Engineer: The target is the ImmA/IrrE family metallo-endopeptidase from Clostridium jeddahense.

Target sequence: MVELNSLYDDMRTQQVSLYTYDVGEETSVTIELNNRYAIFLDPFRVGSIPEMKRILAHELGHCATGCTHKVSSPLDLIEKHEYKANRWAIERYIPFEELHSAIRHGYTERWQLAEYFDLPESFIQKALNFYFSARQRKMA

Starting minibinder: MSELEELLEKFKKLLEKYKKYLKQRNIDFFIEDFELTMEAKDLEFAKQVAYNLYDTVAKKIKELVKEANQ

The two are predicted to dock like this:
């Protein structure tokens, strides 16, 4: 299970601030503020603790890889940054060894793995796709 | 009772008082998020996040009440 406090510890290690705020049209946004990153999160748009964990993991991926978007960023750069952020988040919070161990212990369906990690099935699916296709993408 | 425990009780009372303006799913999430945040190892981080959650929700409740009375 991914603990929310593990995400908080990672934020502190990376010197990333967390603020809850009405960000308008978005659930979350990450900005650079005084040479540090800040994550803004709308608690009314989150809906669950597993989804909060997914959002924070993703935004931390942007912080860790230095791939934050400006409003004017081109679409193809946004897609490259999203890939890097997602890869970081998957490798950090759904490590292959832990995923493989969970499967060996009988967590073979996506909903079972989602319960095991306390993460949304959509994030589990991204991790499964990443690891089972990672060998084809290792040269990127 | 700790400062954060006192704030959690005030938060629960606020949410109960204005529950008709809120989705139950949001209320359940806010309380669970607050309780998990109280368990953070860094107390100053926990206080900042918890007070910020309280303030954000309280401000939005005021907006929802105002809109309902227009």
């Amino acid at each position: 299970m991914v603990e929310l406090n593990s995400l908080y510890d990672d934020m502190r290690t990376q010197q990333v601030s967390l603020y809850t705020y009405d960000v308008g049209e978005e659930t979350s946004v990450t900005i650079e503020l005084n040479n540090r990153y800040a994550i803004f999160l709308d608690p009314f748009r989150v809906g669950s603790i597993p989804e909060m964990k997914r959002i924070l993991a993703h935004e931390l991926g942007h912080c860790a890889t230095g791939c934050t978007h400006k409003v004017s960023s081109p679409l193809d750069l946004i897609e490259k940054h999203e890939y890097k952020a997602n890869r970081w988040a998957i490798e950090r919070y759904i490590p292959f060894e832990e995923l493989h161990s969970a499967i060996r212990h009988g967590y073979t369906e996506r909903w079972q793995l989602a319960e095991y990690f306390d993460l949304p099935e959509s994030f589990i699916q991204k991790a499964l796709n990443f690891y089972f296709s990672a060998r084809q993408r290792k040269m990127a | 009772m700790s400062e954060l425990e006192e704030l959690l009780e005030k938060f629960k009372k606020l949410l109960e008082k204005y529950k008709k303006y809120l989705k139950q799913r949001n209320i359940d999430f806010f309380i669970e998020d607050f309780e998990l945040t109280m368990e953070a190892k860094d107390l100053e981080f926990a206080k900042q996040v918890a007070y910020n959650l309280y303030d954000t929700v309280a401000k939005k409740i005021k907006e929802l009440v105002k809109e309902a009375n227009q």

Analyst: All structures and binding outcomes here are computed predictions, not measurements.

Engineer: The first candidate is Phe29Met, in the binder's second helix. What does that phenylalanine touch?

Analyst: It nestles against the target's Pro43, Val46, Gly47, Ser48, Ile49 and Met52. With methionine, predicted binding is far weaker than for the starting design, which remains our reference. No reliable bound arrangement emerges, suggesting that this largely nonpolar patch needs the broad, rigid ring.

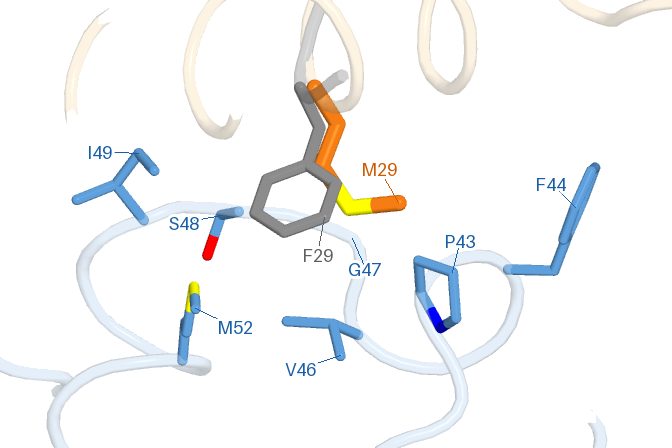
Phe29Met overlaid on the starting pose, with the old side chain gray, the new one orange, and target residues including Pro43, Ile49 and Met52 blue. The close-ups each come from a single predicted structure, whose polar contacts are dashed; the discussion ignores those that don't recur across predictions.

Engineer: What about Lys41His? That loop lysine forms a salt bridge with the target's Asp9.

Analyst: Computed binding goes up, and this candidate becomes the reference. Histidine both hydrogen-bonds to Asp9 and rests against it. A compact ring may hold that polar contact more steadily than a long, flexible lysine.

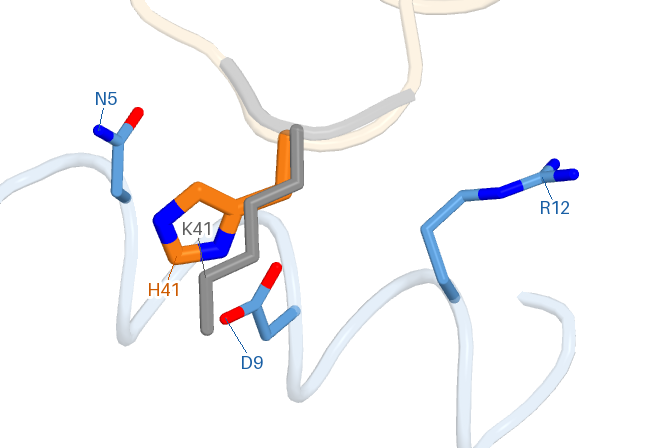
Lys41His beside target Asn5, Asp9 and Arg12.

Engineer: With His41 carried forward, how does Glu32Asp fare in helix 2?

Analyst: The glutamate lies against the target's Ile49. Predicted affinity falls sharply with aspartate, and the binder's placement becomes uncertain. Since the charge is unchanged, the likely cost is the missing methylene, which helps reach that nonpolar side chain.

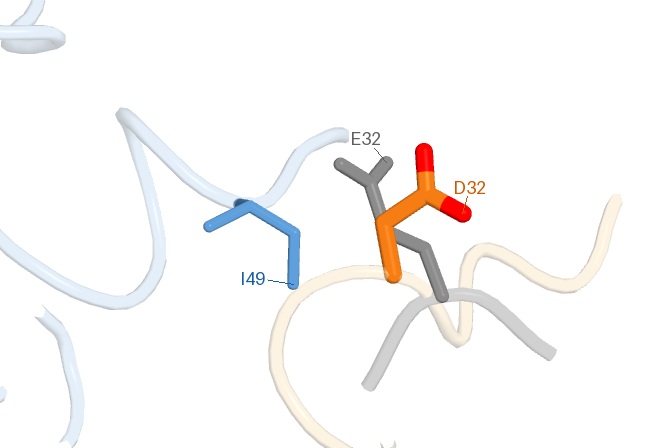
Glu32Asp overlaid on the reference pose near target Ile49.

Engineer: And Asp42Gly, where the binder's loop makes a salt bridge to the target's Arg12?

Analyst: It scores far below the reference, with no dependable model of the complex. Glycine cannot pair with arginine and may also loosen the loop. This mutation doesn't separate those effects.

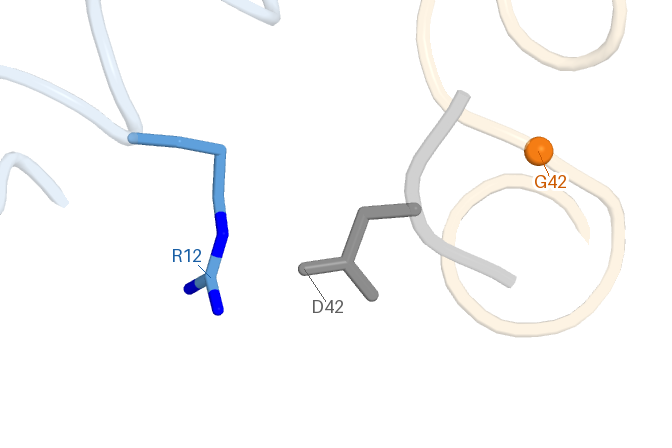
Asp42Gly on the reference pose, with target Arg12.

Engineer: Next is Asn52Trp, in helix 3. What does the asparagine do?

Analyst: It sits against the target's Thr20 and hydrogen-bonds to both its backbone and side chain. Tryptophan is computed to be highly unfavorable. The binder finds no convincing position, probably because a bulky indole cannot reproduce that close polar network.

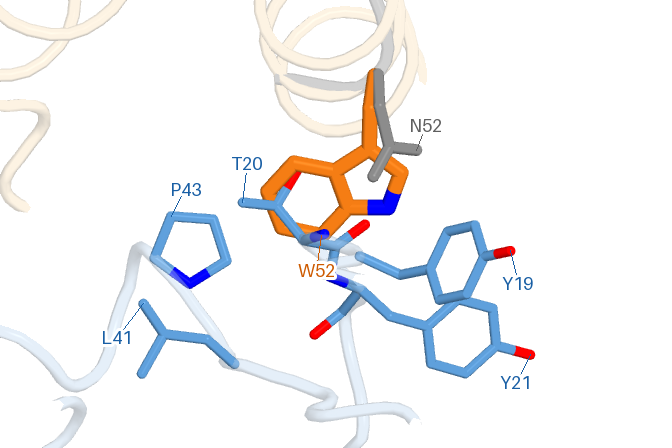
Asn52Trp superimposed on the reference pose by target Tyr19, Thr20 and Tyr21.

Engineer: Back in the loop, binder His41 hydrogen-bonds to target Asp9. What happens with His41Glu?

Analyst: Computed binding goes down steeply, so histidine stays. Glutamate puts a negative charge next to Asp9, and repulsion presumably replaces the attraction that either lysine or histidine offers.

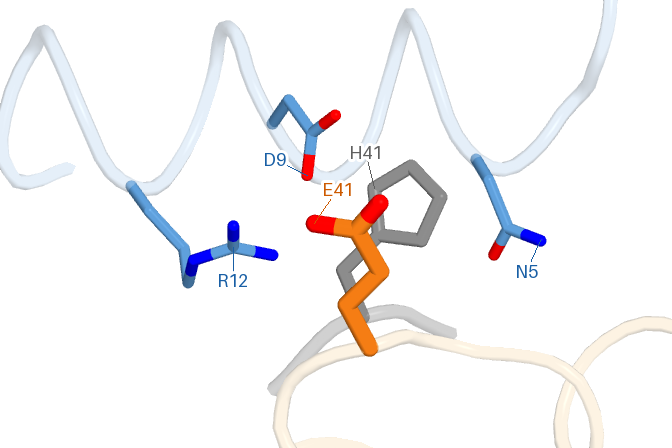
His41Glu with target Asn5, Asp9 and Arg12.

Engineer: How about Arg25Ser? That helix 2 arginine touches the target's Gly47.

Analyst: Predicted binding is about the same, and the reference keeps arginine. Serine makes no lasting contact with the target, which suggests that touching Gly47 contributes little.

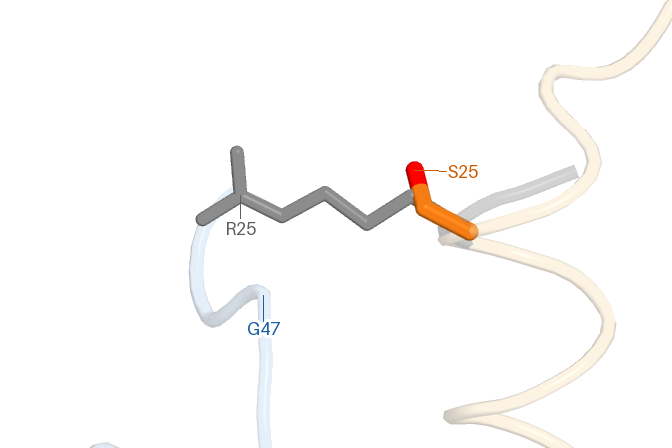
Arg25Ser and target Gly47.

Engineer: In helix 3, binder Val57 leans on the target's Phe44. What does Val57Ile do?

Analyst: Predicted affinity falls a long way, and the modeled complex is no longer trustworthy. The extra methyl group might crowd a snug fit, but the contacts don't explain so large an effect.

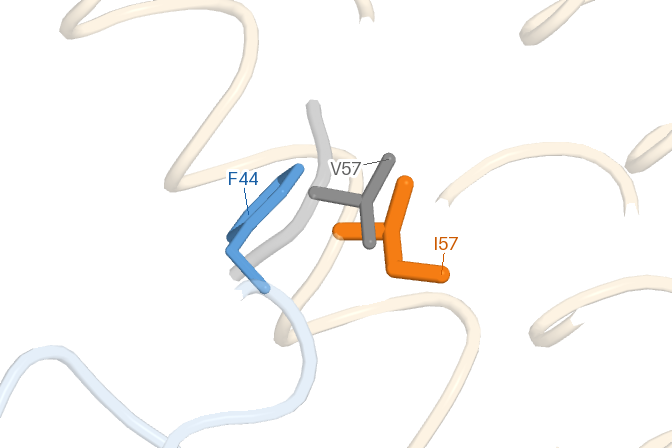
Val57Ile beside target Phe44.

Engineer: Then Leu36Val, in helix 2, where leucine meets the target's Leu4 and Ile49?

Analyst: That scores below the reference. Valine keeps Leu4 but loses Ile49, probably because it is too short to span both. Other contacts also disappear: binder Thr37 against target Tyr8, binder Phe45 against target Arg12, and the backbone hydrogen bond from binder Ala40 to target Asn5.

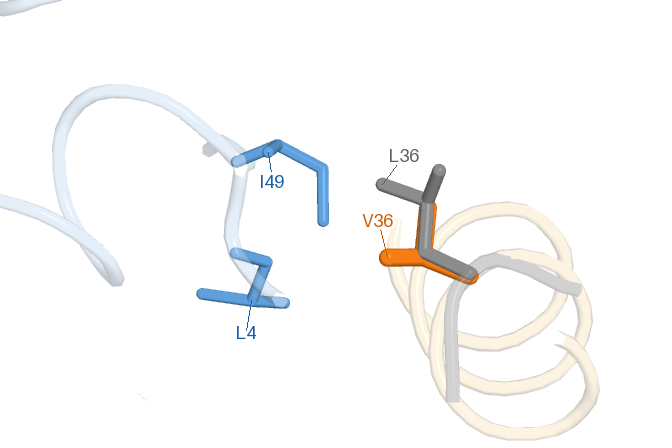
Leu36Val with target Leu4 and Ile49.

Engineer: And Leu36His, replacing the same leucine?

Analyst: Computed binding is essentially unchanged, and leucine stays. Histidine reaches both Leu4 and Ile49 on the target, although binder Thr37 loses its contacts with target Tyr8, and binder Ala40 its bond to target Asn5. Taken with valine, this suggests that reach matters more here than a purely nonpolar side chain.

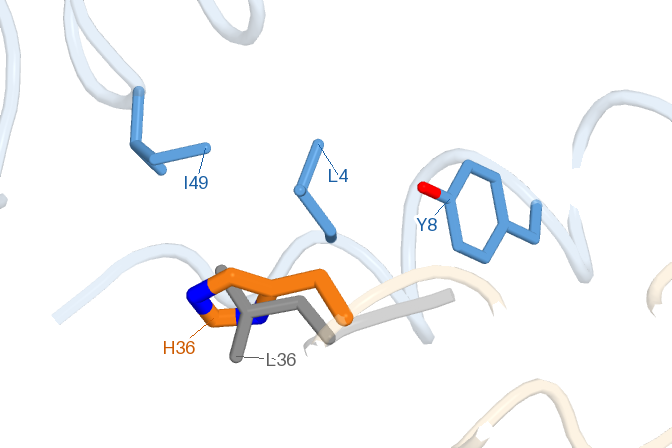
Leu36His among target Leu4, Tyr8 and Ile49.

Engineer: What about Leu53Asn, in helix 3?

Analyst: The leucine's side chain contacts target Pro43, while its backbone hydrogen-bonds to target Thr20. Predicted binding is much weaker with asparagine, and no clear binding mode remains. A polar amide is probably a poor partner for proline's nonpolar ring.

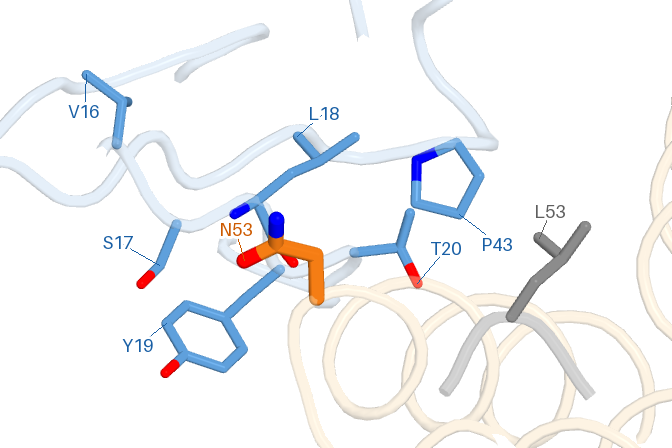
Leu53Asn overlaid on the reference pose near target Leu18, Thr20 and Pro43.

Engineer: Asn52Arg changes the binder asparagine that bonds to target Thr20. How does it compare?

Analyst: It scores far below the reference. Arginine lies along target Tyr19 and keeps its own backbone bond to Thr20, but the rest of that network goes. Binder Gln48 also loses its hydrogen bond to target Leu18's backbone, and binder Arg25 leaves target Gly47. As with tryptophan, a large side chain seems unable to stand in for the short amide.

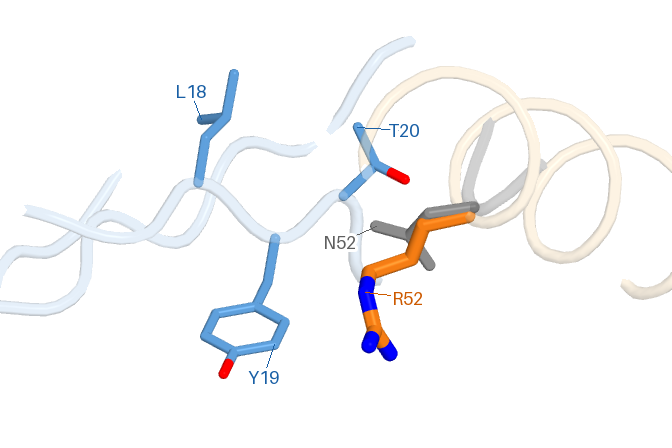
Asn52Arg alongside target Leu18, Tyr19 and Thr20.

Engineer: What does Phe29Met do now that the binder carries His41?

Analyst: Here the phenylalanine touches target Pro43, Val46, Ser48, Ile49 and Met52. Computed binding again goes far down, without a credible docked structure. The loop mutation apparently cannot make up for losing the ring.

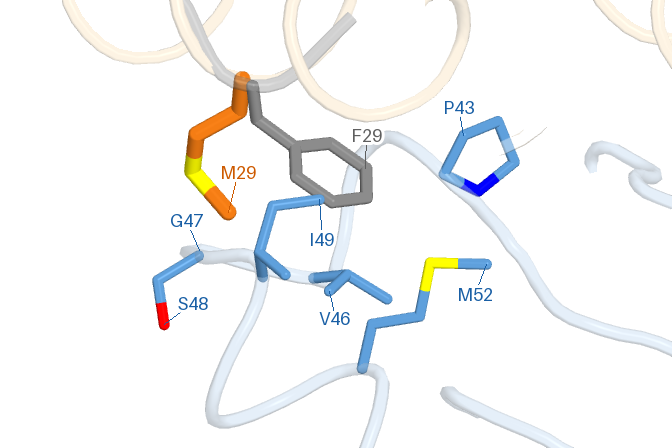
Phe29Met on the reference pose, amid target Pro43, Val46, Ile49 and Met52.

Engineer: And Phe29Ile, facing that same patch?

Analyst: Isoleucine is computed to be very unfavorable too, leaving the binder's position unresolved. Both replacements are hydrophobic, so the patch probably depends on phenylalanine's size and flat shape as well.

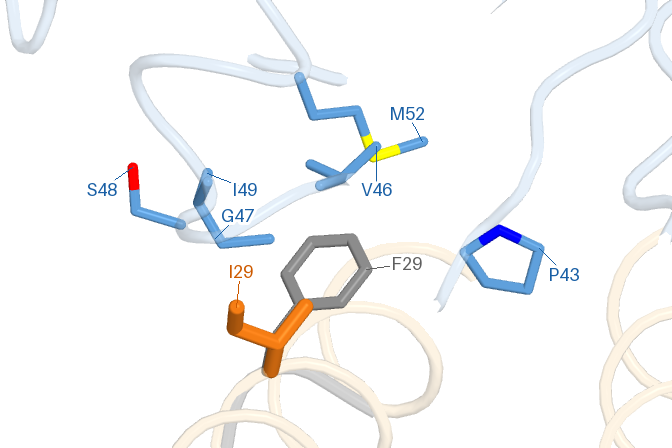
Phe29Ile superimposed on the reference pose by target Pro43, Val46, Ile49 and Met52.

Engineer: How does Leu53Ala fare, at the binder position touching target Pro43 and Thr20?

Analyst: Predicted affinity falls markedly. Alanine has no stable target contact, the binder shifts, and its Glu39 and Ala40 lose their backbone hydrogen bonds to target Asn5. Leucine's bulk may help seat the whole binder.

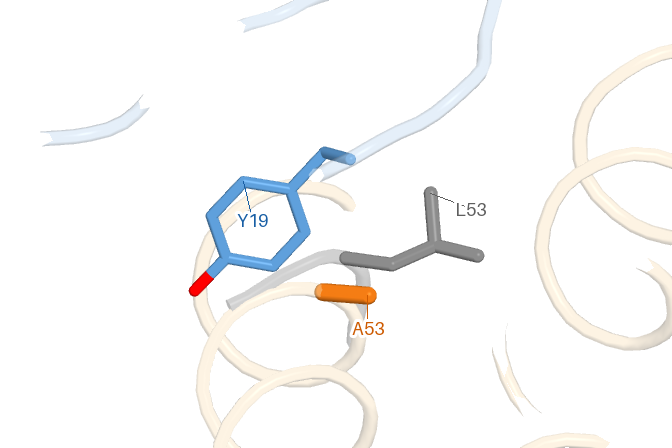
Leu53Ala near target Tyr19, with the earlier binder laid onto the candidate's pose.

Engineer: And Leu53Pro, at the same leucine?

Analyst: Predicted binding is far weaker, and the complex cannot be modeled with confidence. Proline lacks a backbone amide hydrogen and may distort helix 3. Like asparagine and alanine, it also removes a large nonpolar side chain, plausibly the shared problem.

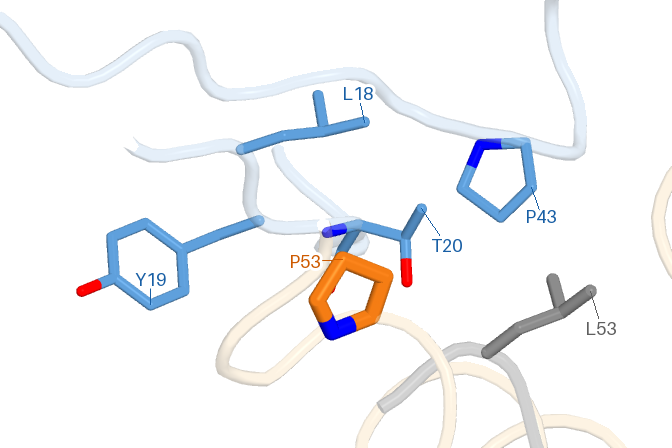
Leu53Pro on the reference pose, with target Leu18, Tyr19, Thr20 and Pro43.

Engineer: In helix 2, binder Asp33 rests against the target's Met52. What happens with Asp33Phe?

Analyst: Predicted affinity rises, making this the new reference. Phenylalanine keeps Met52 and also reaches the target's Thr20 and Leu41, though binder Arg25 no longer touches target Gly47. The gain likely comes from replacing a charge beside nonpolar groups with a ring that covers more of them.

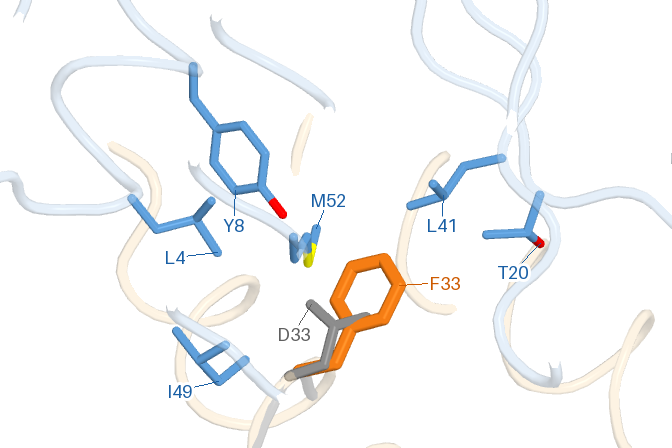
Asp33Phe with target residues including Thr20, Leu41 and Met52.

Engineer: Which design is best overall?

Analyst: The one with Lys41His + Asp33Phe. It scores far above the start, and its interface is predicted with confidence.

Final sequence: MSELEELLEKFKKLLEKYKKYLKQRNIDFFIEFFELTMEAHDLEFAKQVAYNLYDTVAKKIKELVKEANQ

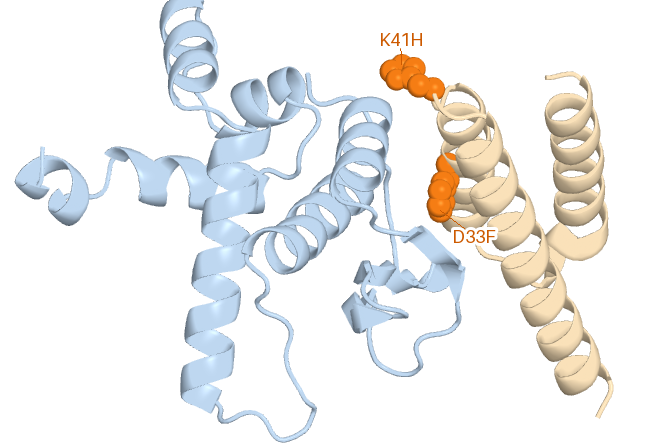
The final complex, with the target pale blue, the binder pale orange, and the Lys41His + Asp33Phe side chains as orange spheres.

Engineer: So what does this target want from a binder?

Analyst: The predictions favor well-fitted nonpolar side chains over the target's Leu41, Pro43, Phe44, Ile49 and Met52. On the binder, that means phenylalanines at 29 and 33, leucine at 53 and valine at 57. Binder positions 32 and 36 appear to need enough length to reach target Ile49, with glutamate serving at 32 and either leucine or histidine at 36.

They also favor matched polar partners: binder Asn52 for target Thr20, binder His41 for target Asp9, and binder Asp42 for target Arg12. Binder Phe30, Thr37 and Thr56 make modeled contacts too, but no candidate tests them, while position 25 tolerates serine.

The predictions argue against an acid at binder position 41, glycine at 42, bulky residues at 52, and small, polar or helix-breaking residues at 53. Even conservative mutations deserve caution, since Glu32Asp and Val57Ile each differ by a single carbon and both sharply weaken predicted binding.